The target was the PrcB C-terminal region from Marininema.

Target sequence: MVSGSDRPSYRLISRGGEKQFHTSILEWVSSAKKERGVHVKEYEGFHYLLIAAGMKPNPGYRLVIEQVREDTVYIRELPPSEGMMTPQVVTYPYLLLRGKGSPPEVLDSITGKQITPSGPDP

Starting nanobody (VHH), numbered sequentially along the chain: QVQLVESGGGLVQAGGSLRLSCVVSGSIFDIDSMGWYRQAPGKQRELVAAIYSDGIIYYVDSVKGRFTISKDNAKKTVYLQMNSLKPEDTADYFCNLLLIGEGLSQVWGQGTQVTVSS

Computed backbone of the complex, before any changes:
Amino acid sequence: MVSGSDRPSYRLISRGGEKQFHTSILEWVSSAKKERGVHVKEYEGFHYLLIAAGMKPNPGYRLVIEQVREDTVYIRELPPSEGMMTPQVVTYPYLLLRGKGSPPEVLDSITGKQITPSGPDP
Amino acid sequence: QVQLVESGGGLVQAGGSLRLSCVVSGSIFDIDSMGWYRQAPGKQRELVAAIYSDGIIYYVDSVKGRFTISKDNAKKTVYLQMNSLKPEDTADYFCNLLLIGEGLSQVWGQGTQVTVSS
């Protein structure tokens, strides 16, 4: 399967929303998700990789993994589905990965570039 | 080991329809998403439609209202119904699974060519 590579696979353990994680992870996620970008925390021998979209105006926005290559994960932000009614409540969509070894690079699937702080919405 | 086999591509006139099928073989668990991508010559592969494990469905704007993704779990098959086809839909279409079991990984099919003539 993974032959000739010493990079262990990372698991997707959350697509956003609070899960029952250890308190240290919960506190970190609650803070880090507010700032767009990729955040890494080591805890109990694992690397936790938080891919944060930053602030969004409603819960209809999602982050998804679009493509996975050897050491790179491409993500895409999805807007609310057409016709979907959503409450006007600010949210902070994120993906949380956990693994050992060097974490994968995370790129925006549309631009091919690293996730950057949010600018004015086009 | 998991394999994906696409079928249903071909040559069709603009305004026509095709139904793509993707049969999944092998033992597989912990699927995050099942989707269709396409790649035209000289262009990057783009996501066309996906079904996520929570039941949410995504379509790229250019195909909304014309394409429908669906699945049949008993047959381990994912479908893409493509209606009102346009020349710009011409591409190789690839089925994809995103797996989240022992680690994040993807499985791709070999693709099926769709050519839409004007």

Nothing was measured in a lab: every structure and every effect below came from a computational prediction.

## Round 1: D32T/Y52S/I57K/Y58F

In the starting binder, Asp32 of CDR1 formed a salt bridge with target Arg15 and rested against Leu12. In CDR2, Tyr52 met target Val64, Tyr58 met target Leu78, and Ile57 had no steady partner. Judged against the starting design, D32T/Y52S/I57K/Y58F conferred diminished predicted binding. The variant could not be placed reliably, so the lost charge and ring were only possible causes. The starting design remained the incumbent.

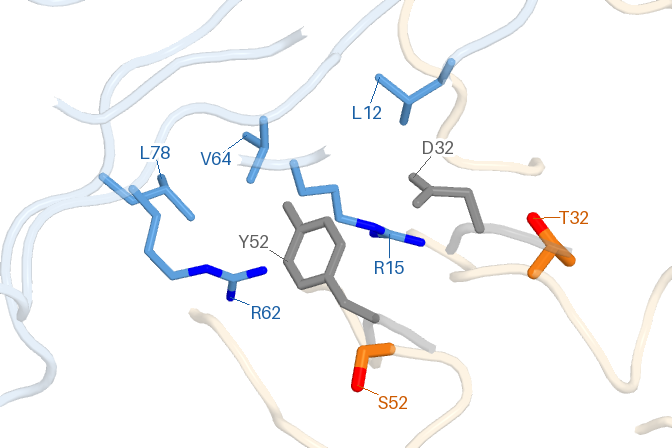
D32T and Y52S overlaid on the earlier pose, with old side chains in gray, new ones in orange, and target Leu12, Arg15 and Val64 in blue. Here and below, any dashes link polar atoms that lie close in one sampled model; only those that persist from model to model count as bonds in the text.

## Round 2: D32K/I56G/Y58R/I100L

Binder Asp32 paired with target Arg15, while Ile56, Tyr58 and Ile100 lay against target Arg62, Leu78 and Leu12, respectively. Relative to the incumbent, the four mutations made the modelled interaction weaker. No dependable pose emerged, though placing lysine near target Arg15 may have turned attraction into repulsion.

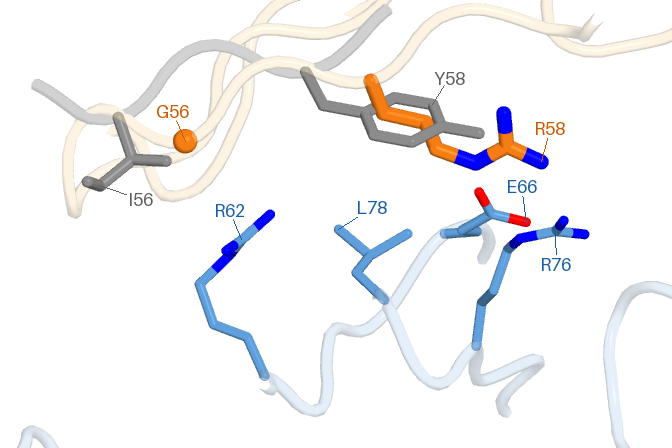
Y58R and I56G with target Arg62, Glu66, Arg76 and Leu78.

## Round 3: Y52Q/L98G

Binder Tyr52 covered target Val64, and Leu98 of CDR3 covered the neighbouring target Ile65. The computed effect of Y52Q/L98G on binding was detrimental. The new contacts were uncertain, but both mutations removed hydrophobic surface, which probably left these target residues less well buried.

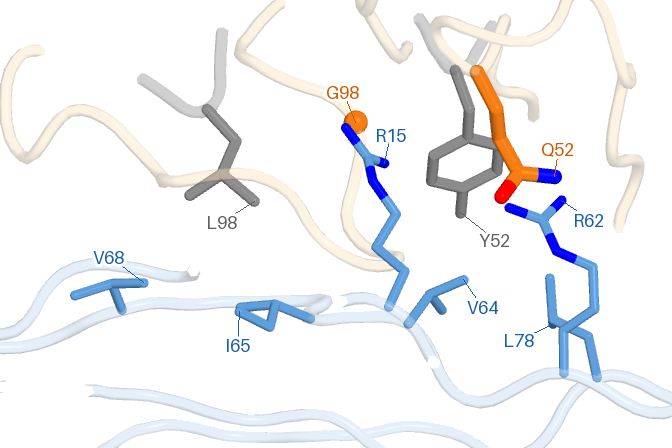
Y52Q and L98G laid onto the earlier pose, with target Val64 and Ile65.

## Round 4: Y52L/L98I/G101L/E102G

Binder Tyr52 and Leu98, over target Val64 and Ile65, were changed along with two more CDR3 residues. The Gly101 backbone hydrogen-bonded to target Arg11, and Glu102 grazed target Ser9 and Arg11. The predicted outcome was a less stable complex. With no trustworthy pose, the loss could not be traced to any one mutation.

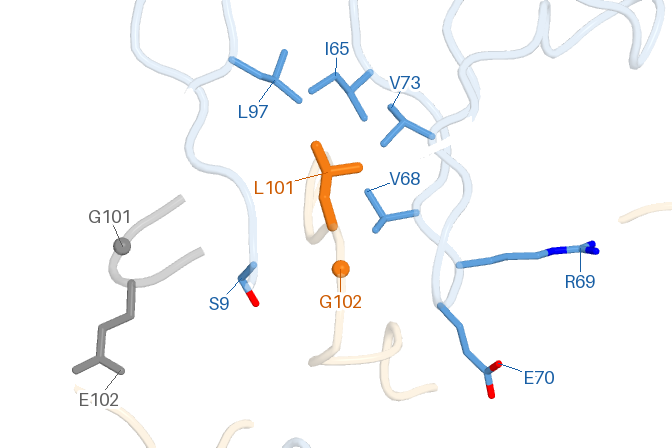
G101L and E102G superimposed on the earlier pose, with target Ser9, Val68 and Arg69.

## Round 5: S53I/D54R/I57T/L104I

Binder Leu104 shared a backbone hydrogen bond with target Tyr10 and nestled against target Ile65, Val68 and Val73. In CDR2, Ser53 brushed target Arg15, while Asp54 and Ile57 made no lasting contact. The variant was expected to bind less tightly than the incumbent. Its geometry was unresolved, although beta-branched isoleucine might fit the hydrophobic patch less well than leucine.

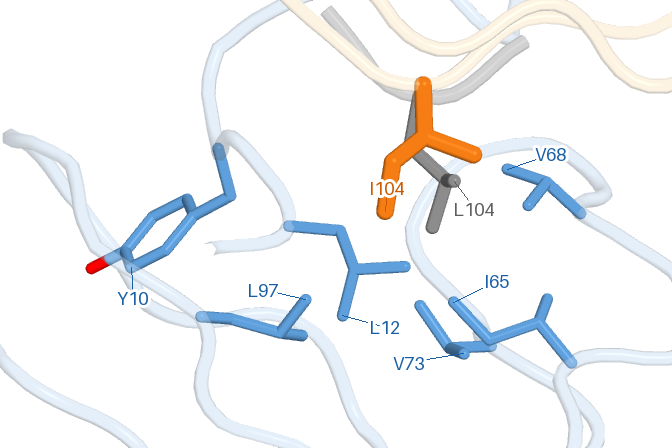
L104I with target Tyr10, Ile65, Val68 and Val73.

## Round 6: I100L

Binder Ile100 sat against target Leu12. What I100L did to predicted binding was leave it about as it was, and the mutation was not kept. The pose was uncertain, but the result suggested that this swap alone did not account for the loss in round 2.

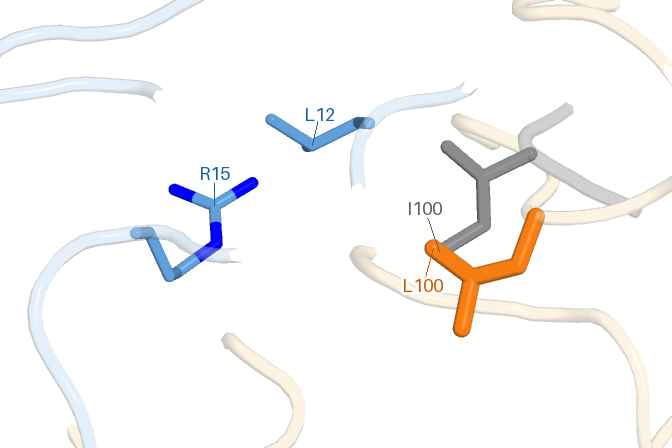
I100L with target Leu12 and Arg15.

## Round 7: I31V/I100T

Binder Ile31 had no consistent contact, and Ile100 leaned on target Leu12. Judged against the incumbent, I31V/I100T conferred improved predicted binding, and the variant became the new incumbent.

Thr100 kept the contact with target Leu12, Val31 still had no partner, and binder Leu104 gained packing against target Leu97. The smaller side chains may have let CDR3 settle more closely, but neither mutation was tested alone.

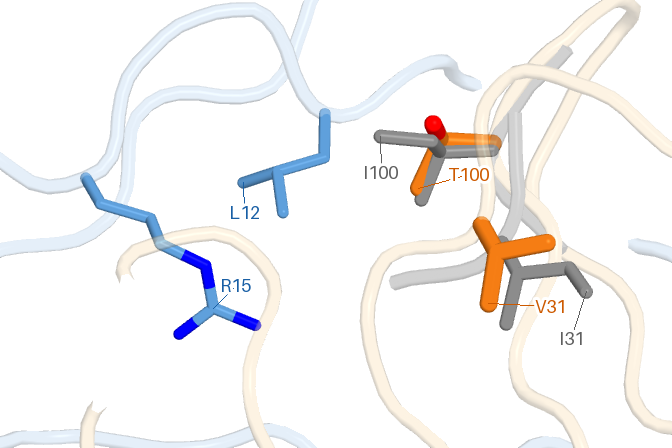
I100T and I31V with target Leu12 and Arg15.

## Round 8: D54E/Y58I/L98Y/S105A

In the new incumbent, Asp54 formed a salt bridge with target Arg62. Binder Tyr58 and Leu98 met target Leu78 and Ile65, and Ser105 skimmed target Arg7. Relative to the incumbent, these mutations made the computed interaction far weaker. No reliable structure resulted, but a tyrosine crowding target Ile65 was one plausible cause.

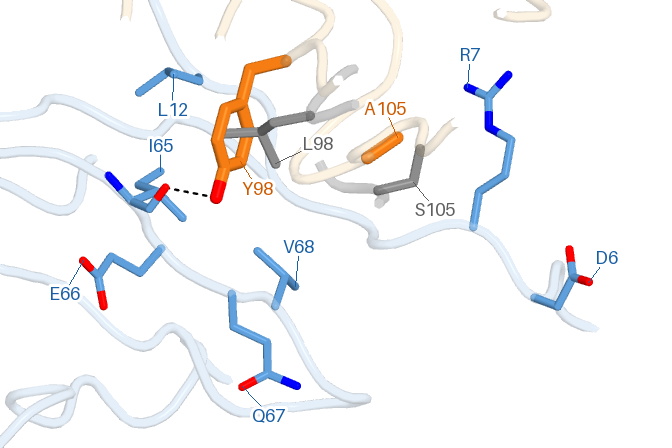
L98Y and S105A with target Arg7, Ile65, Glu66 and Gln67.

## Round 9: T100L

Binder Thr100 rested on target Leu12. The effect of T100L on predicted binding was detrimental, so threonine stayed. There was no firm pose to explain why. Together with rounds 6 and 7, this suggested that a small polar residue suited the position better in this sequence background.

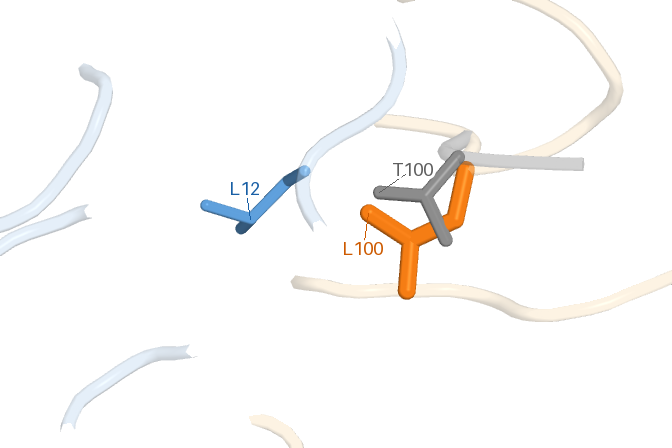
T100L with target Leu12.

## Round 10: I56Y/I57S/Y58K/G101F

Binder Ile56 and Tyr58 contacted target Arg62 and Leu78, Ile57 just reached target Ser81, and the Gly101 backbone bonded to target Arg11. The modelled outcome was a destabilized complex. Its arrangement remained unclear. Glycine allows backbone angles that other residues resist, so phenylalanine may have strained CDR3.

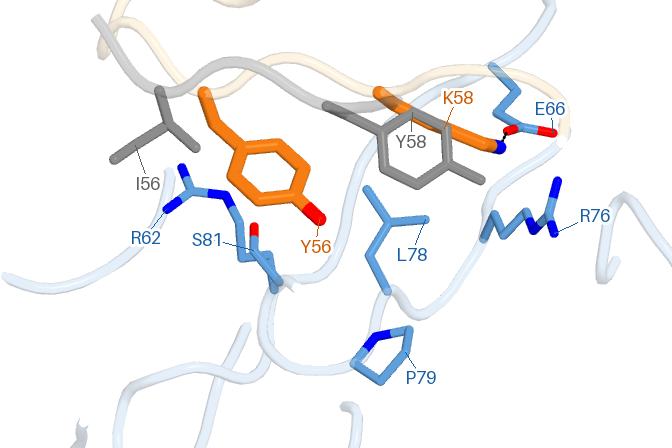
Y58K and I56Y with target Arg62, Glu66, Arg76 and Leu78.

## Round 11: I56V/I57T/G101R/L104F

Binder Ile56, Ile57 and Gly101 lay by target Arg62, Ser81 and Arg11, respectively. Leu104 held target Tyr10 through its backbone and Ile65, Val68 and Leu97 through its side chain. The variant was predicted to bind far less tightly than the incumbent. It could not be positioned with confidence, but a ring crowding the hydrophobic patch or a positive charge beside target Arg11 could have contributed.

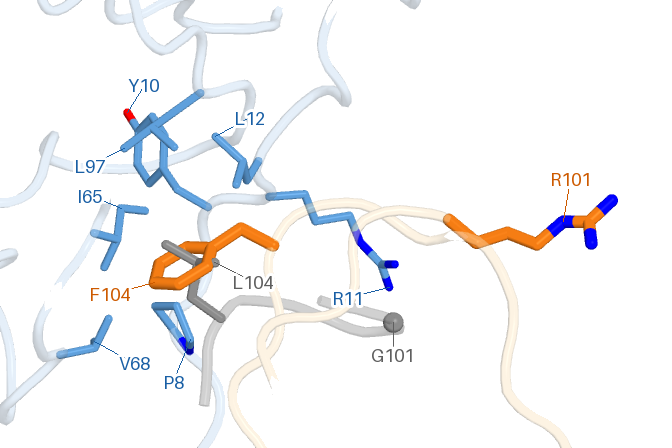
L104F and G101R with target Tyr10, Arg11, Ile65, Val68 and Leu97.

## Round 12: Y58R

Binder Tyr58 lay against target Leu78. Y58R left modelled binding essentially as it was and was not carried forward.

Arg58 formed a salt bridge with target Glu66 and packed against Leu78 and Arg76, close to the latter's positive charge. Binder Tyr37 and Gln106 lost contacts with target Glu66, and Tyr52 lost its contact with target Leu78. These costs seemed to offset the new ion pair.

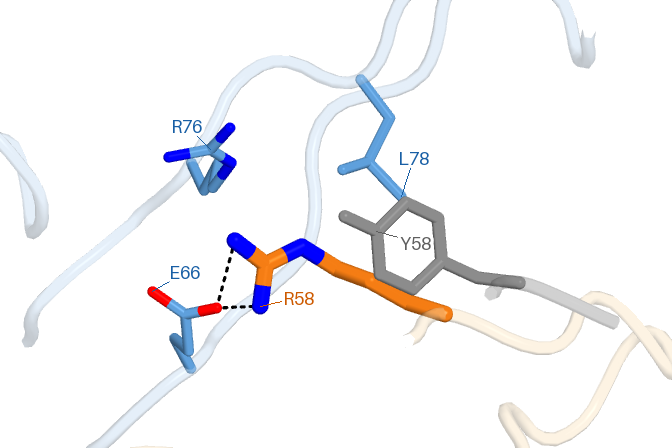
Y58R with target Glu66, Arg76 and Leu78.

## Round 13: T100Q/G103T/L104Y/S105E

In CDR3, Thr100 met target Leu12, and Leu104 occupied the patch of target Ile65, Val68 and Leu97. Gly103 lightly touched target Arg7, Pro8, Tyr10 and Arg11, and Ser105 grazed Arg7. Judged against the incumbent, the set conferred greatly diminished predicted binding. No clear pose was found. All four side chains grew, which may have overfilled the space around the loop.

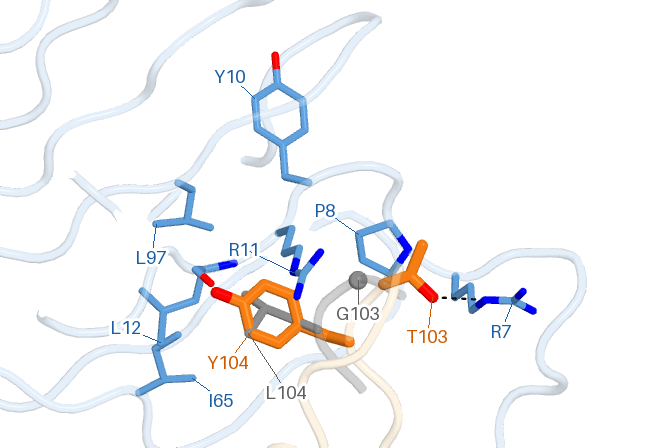
L104Y and G103T with target Arg7, Tyr10, Arg11, Ile65 and Leu97.

## Round 14: Y52V/D54M

Binder Tyr52 spanned target Val64 and Leu78, and Asp54 paired with target Arg62. Relative to the incumbent, Y52V/D54M made the predicted interaction much weaker. New contacts could not be assigned. Methionine cannot form a salt bridge and valine lacks the reach of tyrosine, so either might have loosened CDR2.

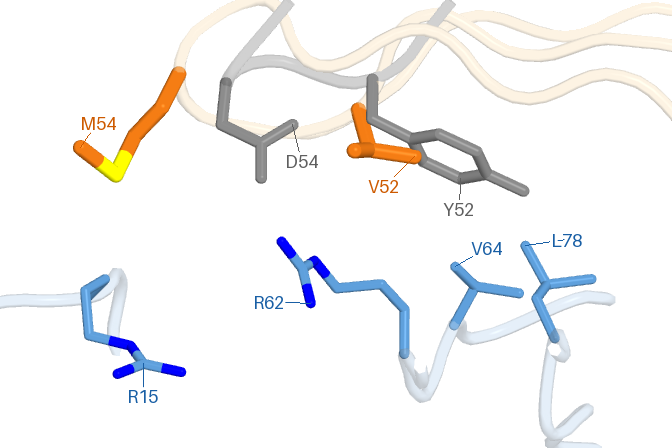
Y52V and D54M with target Arg62, Val64 and Leu78.

## Round 15: D32G/S53N/I57P/L104S

Binder Asp32 was salt-bridged to target Arg15, while Ser53 and Ile57 made glancing contacts with target Arg15 and Ser81. Leu104 sat among target Ile65, Val68 and Leu97. The computed effect on binding was strongly detrimental. The binder's placement was doubtful, but loss of the leucine's hydrophobic bulk and of the salt bridge were likely contributors.

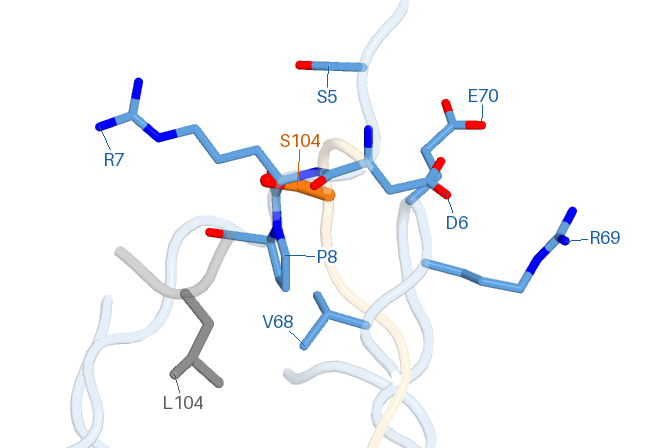
L104S overlaid on the earlier pose, with target Arg7, Pro8 and Val68.

## Round 16: S105R

Binder Ser105 made only marginal contact with target Arg7. The predicted outcome of S105R was a more stable complex, and this variant became the incumbent.

Arg105 packed against target Arg7 despite their like charges, and the binder's Thr100 backbone gained a hydrogen bond to target Arg11. Arginines can lie against one another, so the added contact and the new bond may have outweighed the repulsion.

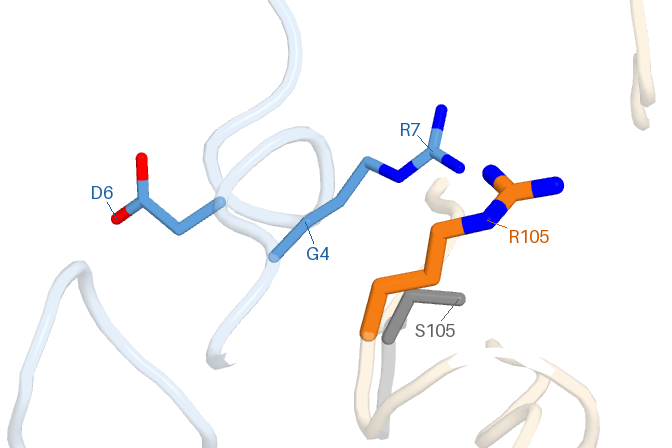
S105R with target Gly4, Asp6 and Arg7.

## Round 17: Y52A/L98M/Q106N/V107Y

Binder Tyr52 now touched target Arg15, Val64 and Leu78, and Leu98 touched target Ile65. Gln106 lay along target Gln67 and hydrogen-bonded to the backbone of Glu66 and Val68, while Val107 brushed target Val2. The variant was expected to bind much less tightly than the incumbent. No credible pose emerged, though alanine lacks the ring and asparagine may have been too short to reach the target backbone.

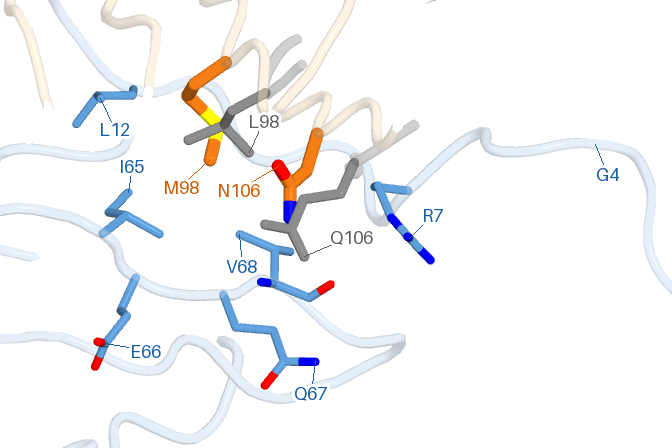
Q106N and L98M with target Ile65, Glu66, Gln67 and Val68.

## Round 18: V31T/Y58R/T100L/G103A

Binder Val31 had no steady partner, while Tyr58 hydrogen-bonded to target Arg76 and rested on Leu78. Thr100 made hydrogen bonds with target Arg11 and the Leu12 backbone, and Gly103 skimmed target Pro8, Tyr10 and Arg11. What these mutations did to predicted binding was strengthen it greatly, and all four were kept.

The pose shifted. Thr31 reached target Leu12 and Ser14, and Arg58 paired with target Glu66 while lying against Arg76. Leu100 packed against target Leu12 and Ile65 and shared a backbone hydrogen bond with Leu12. Ala103 only grazed target Tyr10 and Arg11. Binder Leu98 added contacts with target Glu66 and Gln67, and Leu104 traded packing on target Ile65 for Tyr10. The links from binder Asp32 to target Arg15 and from binder Gly101 to target Arg11 were lost.

Alone, in an earlier incumbent, Y58R had been neutral and T100L detrimental. They may have fitted better in the shifted pose, but no single mutation could be credited.

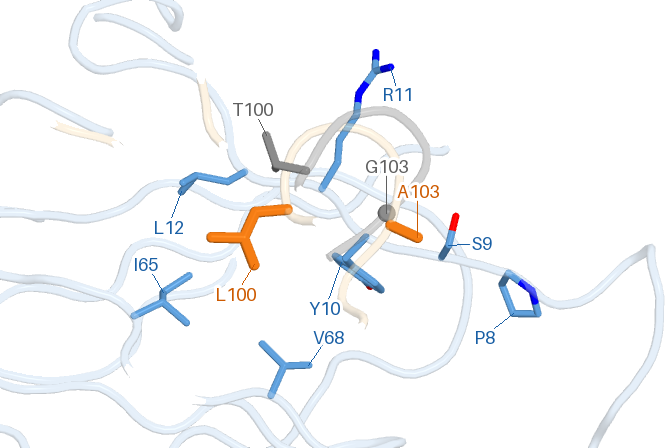
T100L and G103A with target Tyr10, Arg11, Leu12 and Ile65.

## The best design

The round 18 variant was the best overall, differing from the start by I31T/Y58R/I100L/G103A/S105R. It was predicted to bind far better than the starting design, with moderate confidence in the modelled interface.

Final sequence: QVQLVESGGGLVQAGGSLRLSCVVSGSIFDTDSMGWYRQAPGKQRELVAAIYSDGIIRYVDSVKGRFTISKDNAKKTVYLQMNSLKPEDTADYFCNLLLLGEALRQVWGQGTQVTVSS

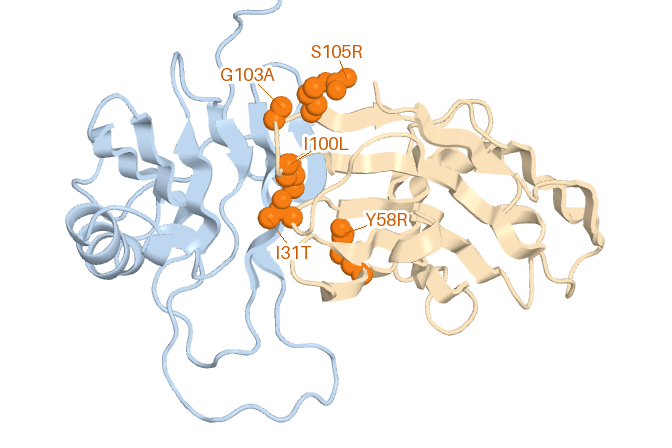
The whole final complex, with the target in pale blue, the binder in pale orange, and side chains that differ from the start as orange spheres.

## What the predictions favored

The predictions favored an aliphatic CDR3 core, with Leu98 and Leu100 over target Ile65 and Leu12, and Leu104 against target Tyr10, Leu97 and Pro104. Backbone hydrogen bonds tied binder positions 100 and 104 to the target strand from Tyr10 to Leu12, and the long amide side chain of Gln106 reached the backbone of target Val68. Arginine at binder position 105, near target Arg7, was the only gain isolated by a single mutation.

In CDR2, the favored arrangement was an aromatic Tyr52 over target Val64 and Leu78, with acidic Asp54 and aliphatic Ile56 at target Arg62. Arg58, facing target Glu66, was favored only as part of a set with Leu100 and the small residues Thr31 and Ala103.

The changes to avoid were replacing binder Tyr52, Asp54, Ile56, Leu98 or Leu104, and putting a large side chain in place of Gly101. Every variant that did so was predicted to bind worse, although each carried other mutations too, so the cost at any one position remained an inference.